# Designing a minibinder against a bacterial phosphoglycolate phosphatase

Target, a bacterial phosphoglycolate phosphatase: MPVPYAFLFDMDGTLLDSRRAVVGAVAAALGRAYAHCGLPPAAPDFALIEDCMGLPGREYFARAFPPRTVPSPRRAEFAAAYSRFTSEEEIVAIRAGGTTLYDGVETALAGLRDRGHELLLFSNADAPYFRGIIAAHGLDRFFARSLCIGEAEARGLATDKAGMVRVLAADPSRTVVVGDRASDLDAGRAAGARTVGCLYGFGSPEELRAADWKVDGPLDWLSLPLDGRDGPA

Starting binder, 76 residues: GFYFAMMAVTQALIDEIEENPETADEVLDIVENGSGDDEKLKKFINDLVNSPEYDVNAVKRMRRLLREHVEKLKRQ

Modelled complex:
């Protein structure tokens, strides 16, 4: 009998819409960091914050934060305060019900599990946010194993998505990586897994072009031609 | 969380060194050895690396990235 597939899911933008909660948390954290450092406040760049969602933490900070108006040598102090406050504000937003699973996610995950597939979860998020989301939405009932970049760091593992795929997926040739950003697709391809681009998430259709399959919603995961040849794009 | 805080601090220190290259050796010495004239930065780094909540791998990464960056600047 054929061996079932493993499905490895990204979290934000794939399973849930966290955009408003995260952008709000970042904006609040910036305000608190200015106050903490005794600096006059500056308006958040909401477009930049949204554009950076899903990036690994250092790349995120290199692009956007700390703001260039924060003078040296206070940038390191600001950065630490901002990061602590972001984690706190994210947890507040989660507890307030500020994140919502996309329609069909629970049905699709249950359907894949009932077909005998293994479900796995990864994220570029830090551990408090990652575990907070899992708890808030009961996701641990679906996922056999999960790993975020903060947990990978703490365990001395590779801290990139390709590394997390290698940790989580026992057999990449029978693994499907599901995500909404090019980084998800790149990680899956680098490991030899097939890839699904979620058109409904945070990434642009352009950045998902190279996916083996593209889907318009979570229920489409149930219709993937897993043992057939890939069709034309 | 600890990973993001360390990455944020690392990037901020890299940015400071790029803008003020004459400070690179002192910043690196503070981060690696706790030695230097900037008492505020020394206290901040000491509190950060000795926090019971921090991840030792993140501190090692911060130190490695800063040293690599300073060495790159000196070769130019």
């Amino acid at each position: 009998m054929p061996v079932p597939y493993a499905f490895l899911f990204d979290m934000d933008g794939t399973l849930l819409d966290s955009r408003r909660a995260v952008v709000g948390a970042v904006a609040a954290a910036l305000g608190r960091a200015y106050a903490h450092c005794g600096l006059p406040p500056a308006a958040p760049d909401f477009a930049l914050i949204e554009d950076c969602m899903g990036l690994p933490g250092r790349e995120y900070f290199a692009r956007a934060f700390p703001p260039r108006t924060v003078p040296s040598p206070r940038r390191a102090e600001f950065a630490a305060a901002y990061s602590r406050f972001t984690s706190e504000e994210e947890i507040v937003a989660i507890r307030a019900g500020g994140t919502t699973l996309y329609d069909g996610v629970e049905t699709a995950l249950a359907g894949l599990r009932d077909r005998g597939h293994e479900l796995l979860l990864f994220s570029n998020a830090d551990a408090p946010y990652f575990r907070g989301i899992i708890a808030a939405h009961g996701l641990d009932r679906f996922f056999a194993r999960s790993l975020c970049i903060g947990e990978a760091e703490a365990r001395g593992l590779a801290t990139d998505k390709a590394g997390m795929v290698r940790v989580l997926a026992a057999d990449p040739s029978r693994t499907v990586v599901v995500g909404d950003r090019a980084s998800d697709l790149d990680a899956g391809r680098a490991a030899g897994a097939r890839t699904v681009g979620c058109l409904y998430g945070f990434g642009s259709p352009e950045e998902l072009r190279a996916a083996d399959w593209k889907v318009d919603g979570p229920l489409d995961w149930l219709s993937l031609p897993l043992d057939g040849r890939d069709g034309p794009a | 969380g600890f990973y993001f805080a360390m990455m944020a601090v690392t990037q901020a220190l890299i940015d400071e060194i790029e803008e003020n290259p004459e400070t690179a050796d002192e910043v690196l010495d503070i981060v690696e050895n706790g030695s230097g004239d900037d008492e505020k930065l020394k206290k901040f780094i000491n509190d950060l690396v000795n926090s019971p909540e921090y991840d030792v791998n993140a501190v090692k990464r911060m130190r490695r990235l800063l040293r690599e960056h300073v060495e790159k600047l000196k070769r130019q």

The binder's first helix lies across target R58, F61, R75, A76, A79 and A80, with its start near target D126. Its third helix touches target A76, E77 and A80, and its fourth reaches target R58 and E153.

All structures and changes in binding here are computed, not measured. Each candidate carries replacements in the binder and is compared with the reference, the best design so far.

## 1. Y3R/L13F

Y3 rests against target I149, G150, E153 and T159, and L13 against target A76. Would Y3R/L13F be an upgrade?

Result: No, a large predicted downgrade. R3 forms a salt bridge with target E153 and F13 still touches A76, but backbone hydrogen bonds to target D126 and E153 disappear. The new charge pair seemingly cannot compensate.

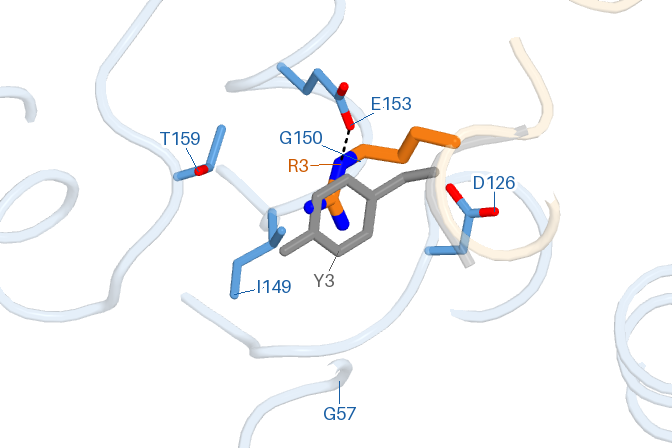
Y3R near target D126, I149 and E153, with the old side chain gray, the new one orange and target residues blue. Dashes in these pictures mark polar contacts in a single prediction; the description keeps to bonds found in a majority of the models.

## 2. A5I/K40Q

A5 grazes target S83, and K40 has no steady contact. Which way does affinity move with A5I/K40Q?

Result: Upward, in the prediction, making this the reference. I5 packs against target A80, S83 and R84, and its backbone hydrogen-bonds to S83. Q40 brushes target P73, R74 and E77. Isoleucine plausibly fills spare room, though either replacement could be responsible.

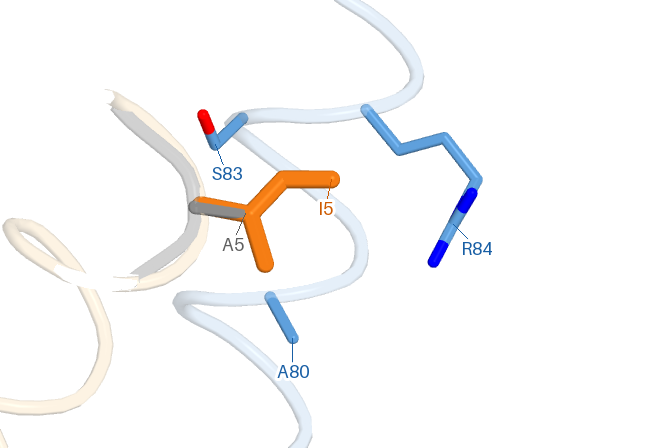
A5I beside target A80, S83 and R84.

## 3. F4S/Y54K

F4 contacts target G57, F61, A125, D126 and I149, while Y54 has no steady partner. True or false: F4S/Y54K weakens binding.

Result: False; predicted binding improves, and both replacements join the reference. S4 keeps the backbone hydrogen bonds to target S83 and D126 and adds a side-chain bond to D126. K54 stays off the target. A polar residue may suit the aspartate better than a ring, but neither change is tested alone.

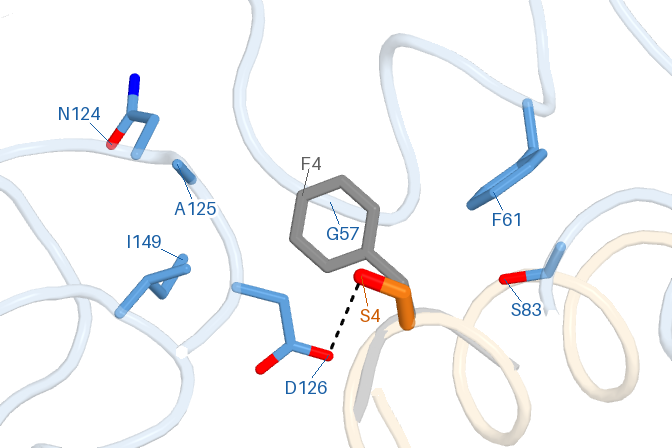
F4S among target F61, S83 and D126.

## 4. F44L

F44 lies against target A76, E77 and A80. Suppose it becomes leucine: is that an upgrade?

Result: Yes, a predicted upgrade, and it is carried forward. L44 touches only target A76. The reduced contact does not explain the gain, though a smaller hydrophobic side chain may fit more comfortably.

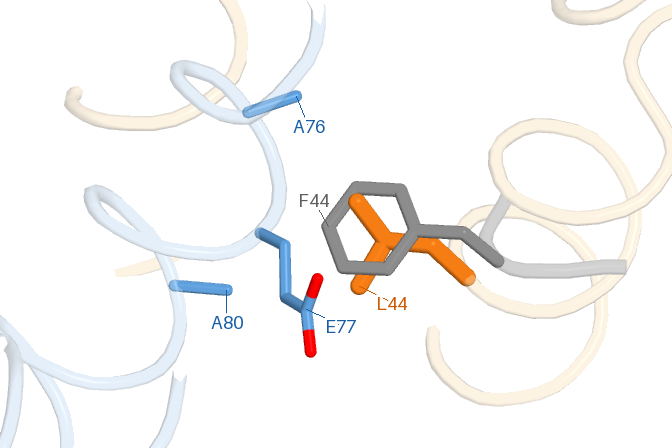
F44L facing target A76, E77 and A80.

## 5. M7N/A58L

M7 leans on target R58, and binder A58 skims target E153. Where does M7N/A58L take affinity?

Result: Sharply downward, as modelled. N7 still meets target R58, and L58 meets target E153 and A154. However, binder T10 and Q11 lose their packing against R58, and binder R61 comes near its like charge, suggesting a disturbed fit.

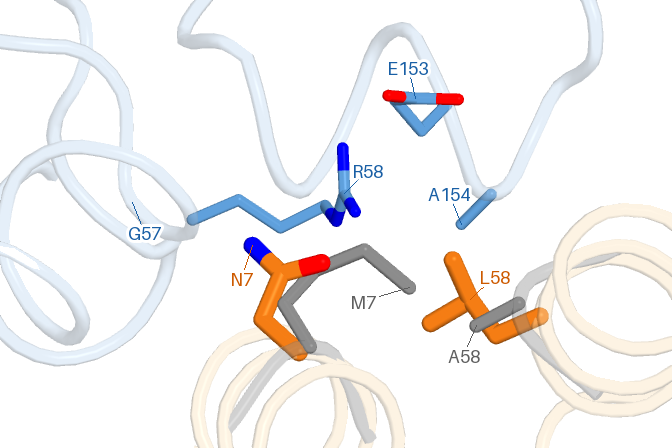
M7N/A58L with target R58, E153 and A154.

## 6. S4A/L65Q

S4 hydrogen-bonds to target S83 and D126, and L65 packs against target R58. True or false: S4A/L65Q binds less well than the reference.

Result: True, by a wide predicted margin. No reliable bound arrangement emerges. Losing the serine hydroxyl, the leucine's nonpolar contact, or both could be the cause.

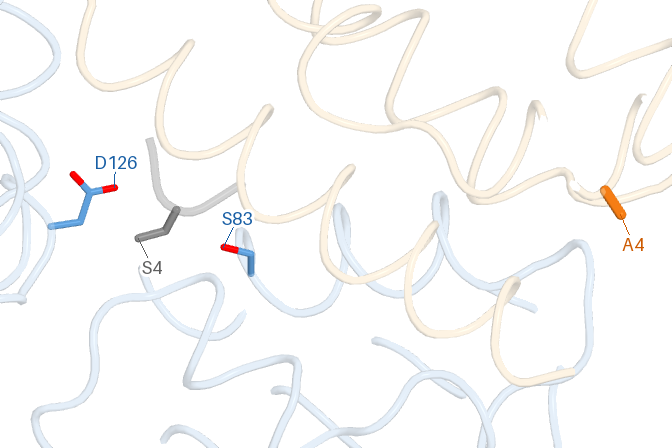
S4A near target S83 and D126, with the candidate overlaid on the reference's pose.

## 7. L44K/L65Q

L44 touches target A76, and L65 touches target R58. Would swapping in L44K/L65Q help?

Result: No, it is a major computed downgrade. K44 lies against target E77 instead, Q65 has no steady contact, and binder L13 also leaves A76. One or both leucines probably supply packing that polar side chains cannot.

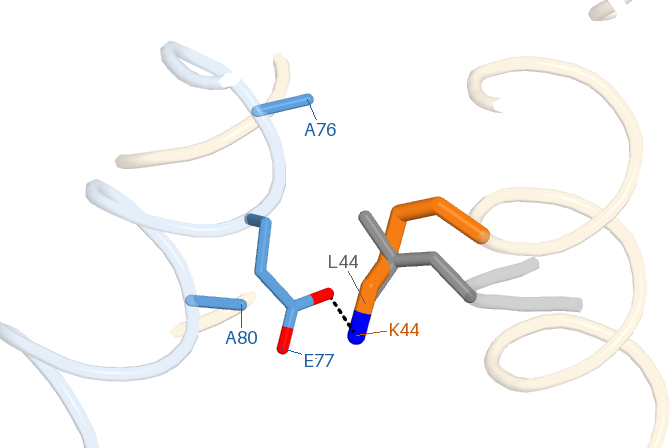
L44K beside target A76, E77 and A80.

## 8. S4N

S4 bonds to target D126 through both side chain and backbone. Which direction does affinity take with S4N?

Result: Predicted affinity stays about level, and the reference keeps serine. N4 retains the backbone bonds to target S83 and D126 without the side-chain bond, so that bond appears dispensable.

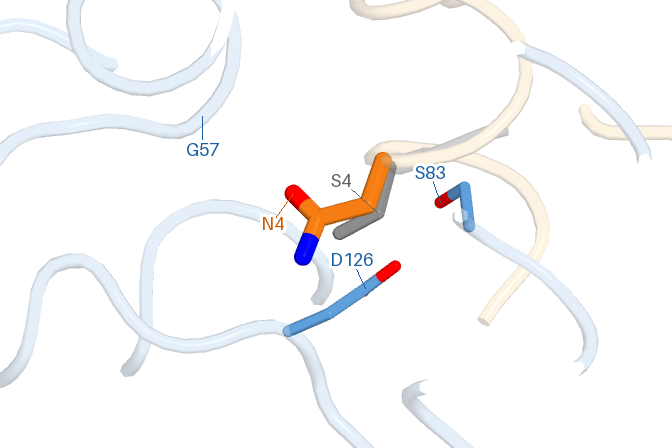
S4N near target G57, S83 and D126.

## 9. N57V

N57 hydrogen-bonds to the backbone of target E153 and A154. True or false: N57V lowers affinity.

Result: True; predicted binding is much weaker. V57 only grazes those residues, and binder Y3 loses its backbone bond to target D126. Valine's side chain cannot hydrogen-bond, which likely removes an anchor.

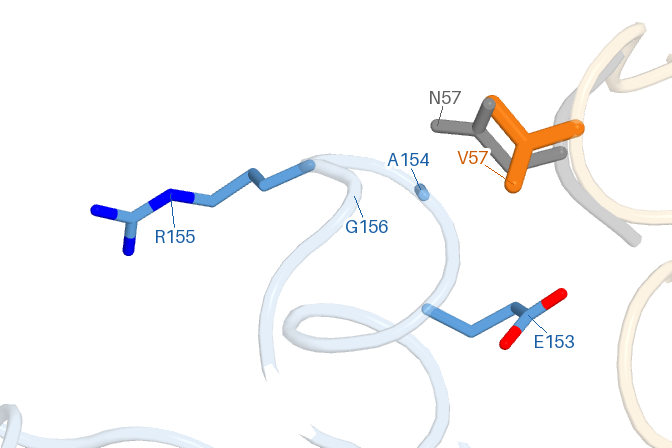
N57V beside target E153 and A154.

## 10. I5D/A58R

I5 packs against target A80, S83 and R84, while binder A58 just reaches target E153. Is I5D/A58R an upgrade?

Result: No, a steep predicted downgrade. The binder shifts, and its new R58 forms salt bridges with target D126 and E153. D5 keeps the backbone bond to target S83 but loses the packing. Either that loss or the arginine's bulk may outweigh the bridges.

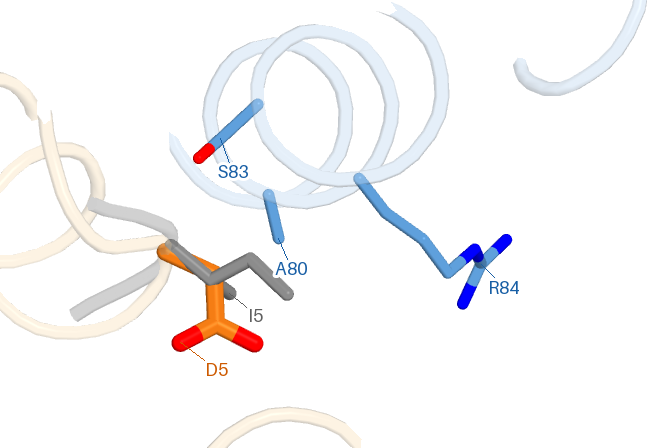
I5D facing target A80, S83 and R84.

## 11. F2Y/L44E

F2 lightly touches target D126, and L44 rests on target A76. How does affinity respond to F2Y/L44E?

Result: It falls a long way in the prediction, with no dependable placement of the binder. Glutamate might be repelled by target E77, but the tyrosine cannot be ruled out.

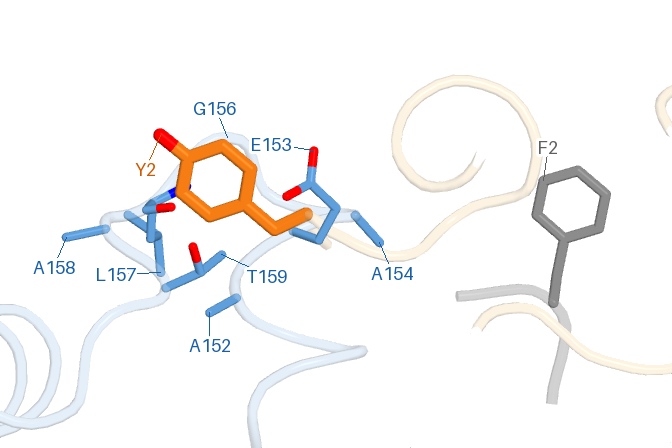
F2Y near target E153, A154 and T159, with the candidate overlaid on the reference's pose.

## 12. A8W/Q11A

A8 sits against target F61 and A79, while Q11 hydrogen-bonds to target R58 and touches A62. True or false: A8W/Q11A weakens binding.

Result: True, greatly so in the model. W8 spreads across target G57, R58, F61, A79, Y82 and S83, but A11 has no steady contact, and bonds from binder G1 and Y3 vanish. Crowding, the missing glutamine, or both may be responsible.

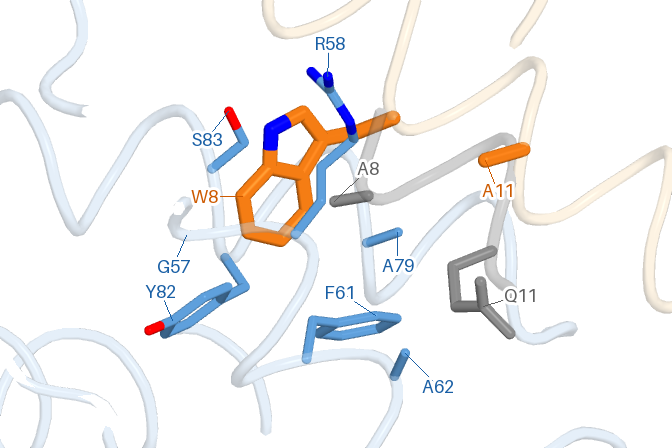
A8W/Q11A among target R58, F61, A62 and Y82.

## 13. A8I

Suppose only A8, which meets target F61 and A79, is replaced. Would A8I be an upgrade?

Result: No, a large predicted downgrade, without a credible bound pose. The space probably has little room beyond a methyl group, consistent with the tryptophan candidate.

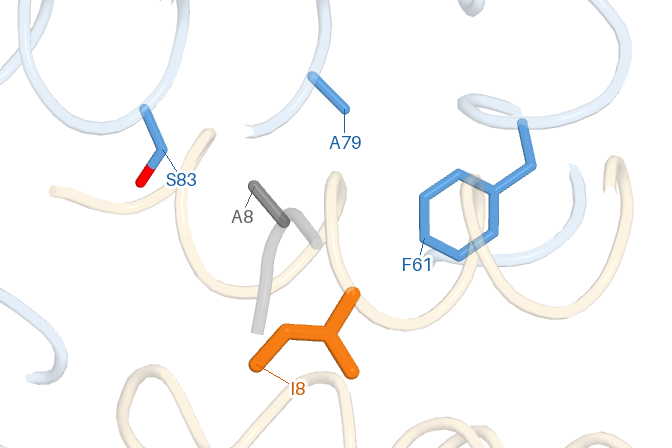
A8I beside target F61, A79 and S83.

## 14. E19R/N57S

E19 forms a salt bridge with target R75, and N57 bonds to the target backbone at E153 and A154. Which way does E19R/N57S move affinity?

Result: Far downward, as computed. R19 hydrogen-bonds to target S72 but faces the like charge of R75, while S57 merely brushes target A154. Both repulsion and serine's shorter reach could contribute.

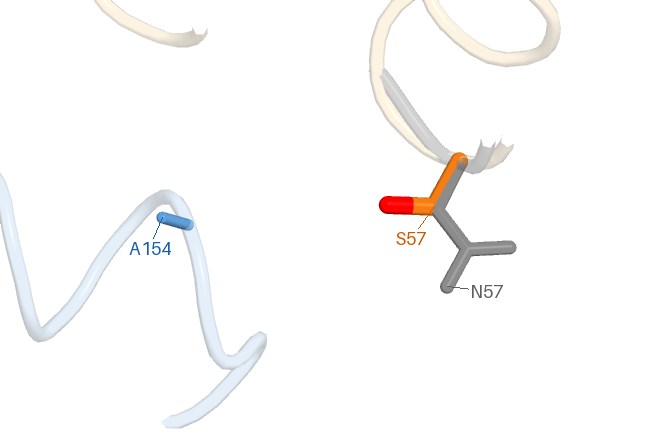
N57S near target A154, with the reference binder overlaid on the new pose.

## 15. N57L

N57 packs against target E153 besides bonding to the target backbone. True or false: N57L binds less well than the reference.

Result: True, much less well by prediction. L57 skims target E153 through G156 without hydrogen bonds, and binder D55 loses its bond to A154. Leucine is close to asparagine in size, so the amide is probably what matters.

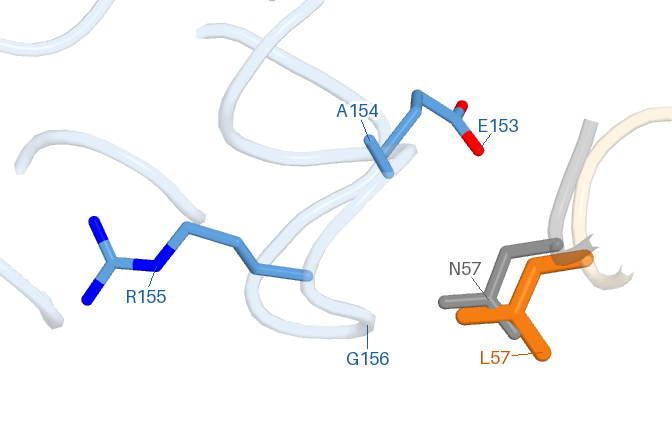
N57L alongside target E153, A154, R155 and G156.

## What this target wants

The best design is candidate 4, which carries A5I/K40Q/F4S/Y54K/F44L. It has a confidently modelled interface and is predicted to bind far better than the start.

Final binder: GFYSIMMAVTQALIDEIEENPETADEVLDIVENGSGDDEQLKKLINDLVNSPEKDVNAVKRMRRLLREHVEKLKRQ

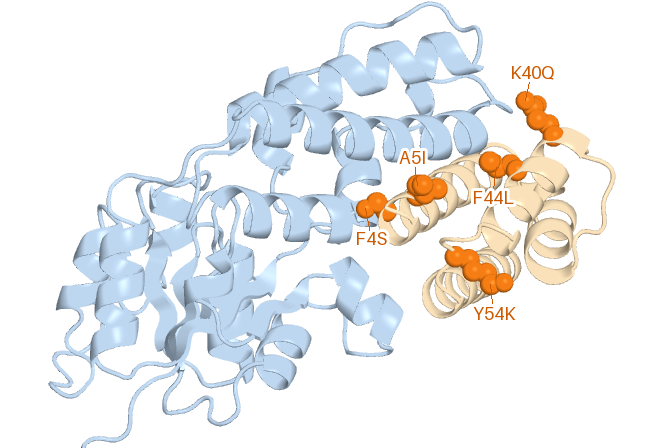
The final complex, with the target pale blue, the binder pale orange and side chains that differ from the start as orange spheres.

The predictions favor a first helix held by backbone bonds to target S83 and D126, with serine or asparagine at binder position 4 and tiny alanine at 8. They favor asparagine at 57, bonding to the target backbone, and leucine over phenylalanine at 44.

Evidence from paired replacements is less certain. It supports keeping binder Y3 against target I149, hydrophobic I5 against target A80, M7, Q11 and L65 around target R58, and acidic E19 opposite target R75.

The predictions disfavor bulk at binder position 8 and nonpolar side chains at 57, and possibly charge at 44 or larger residues at 58. Extra contacts or salt bridges are no guarantee: the candidates that gain them while losing Y3's backbone bond to target D126 all have much weaker predicted binding.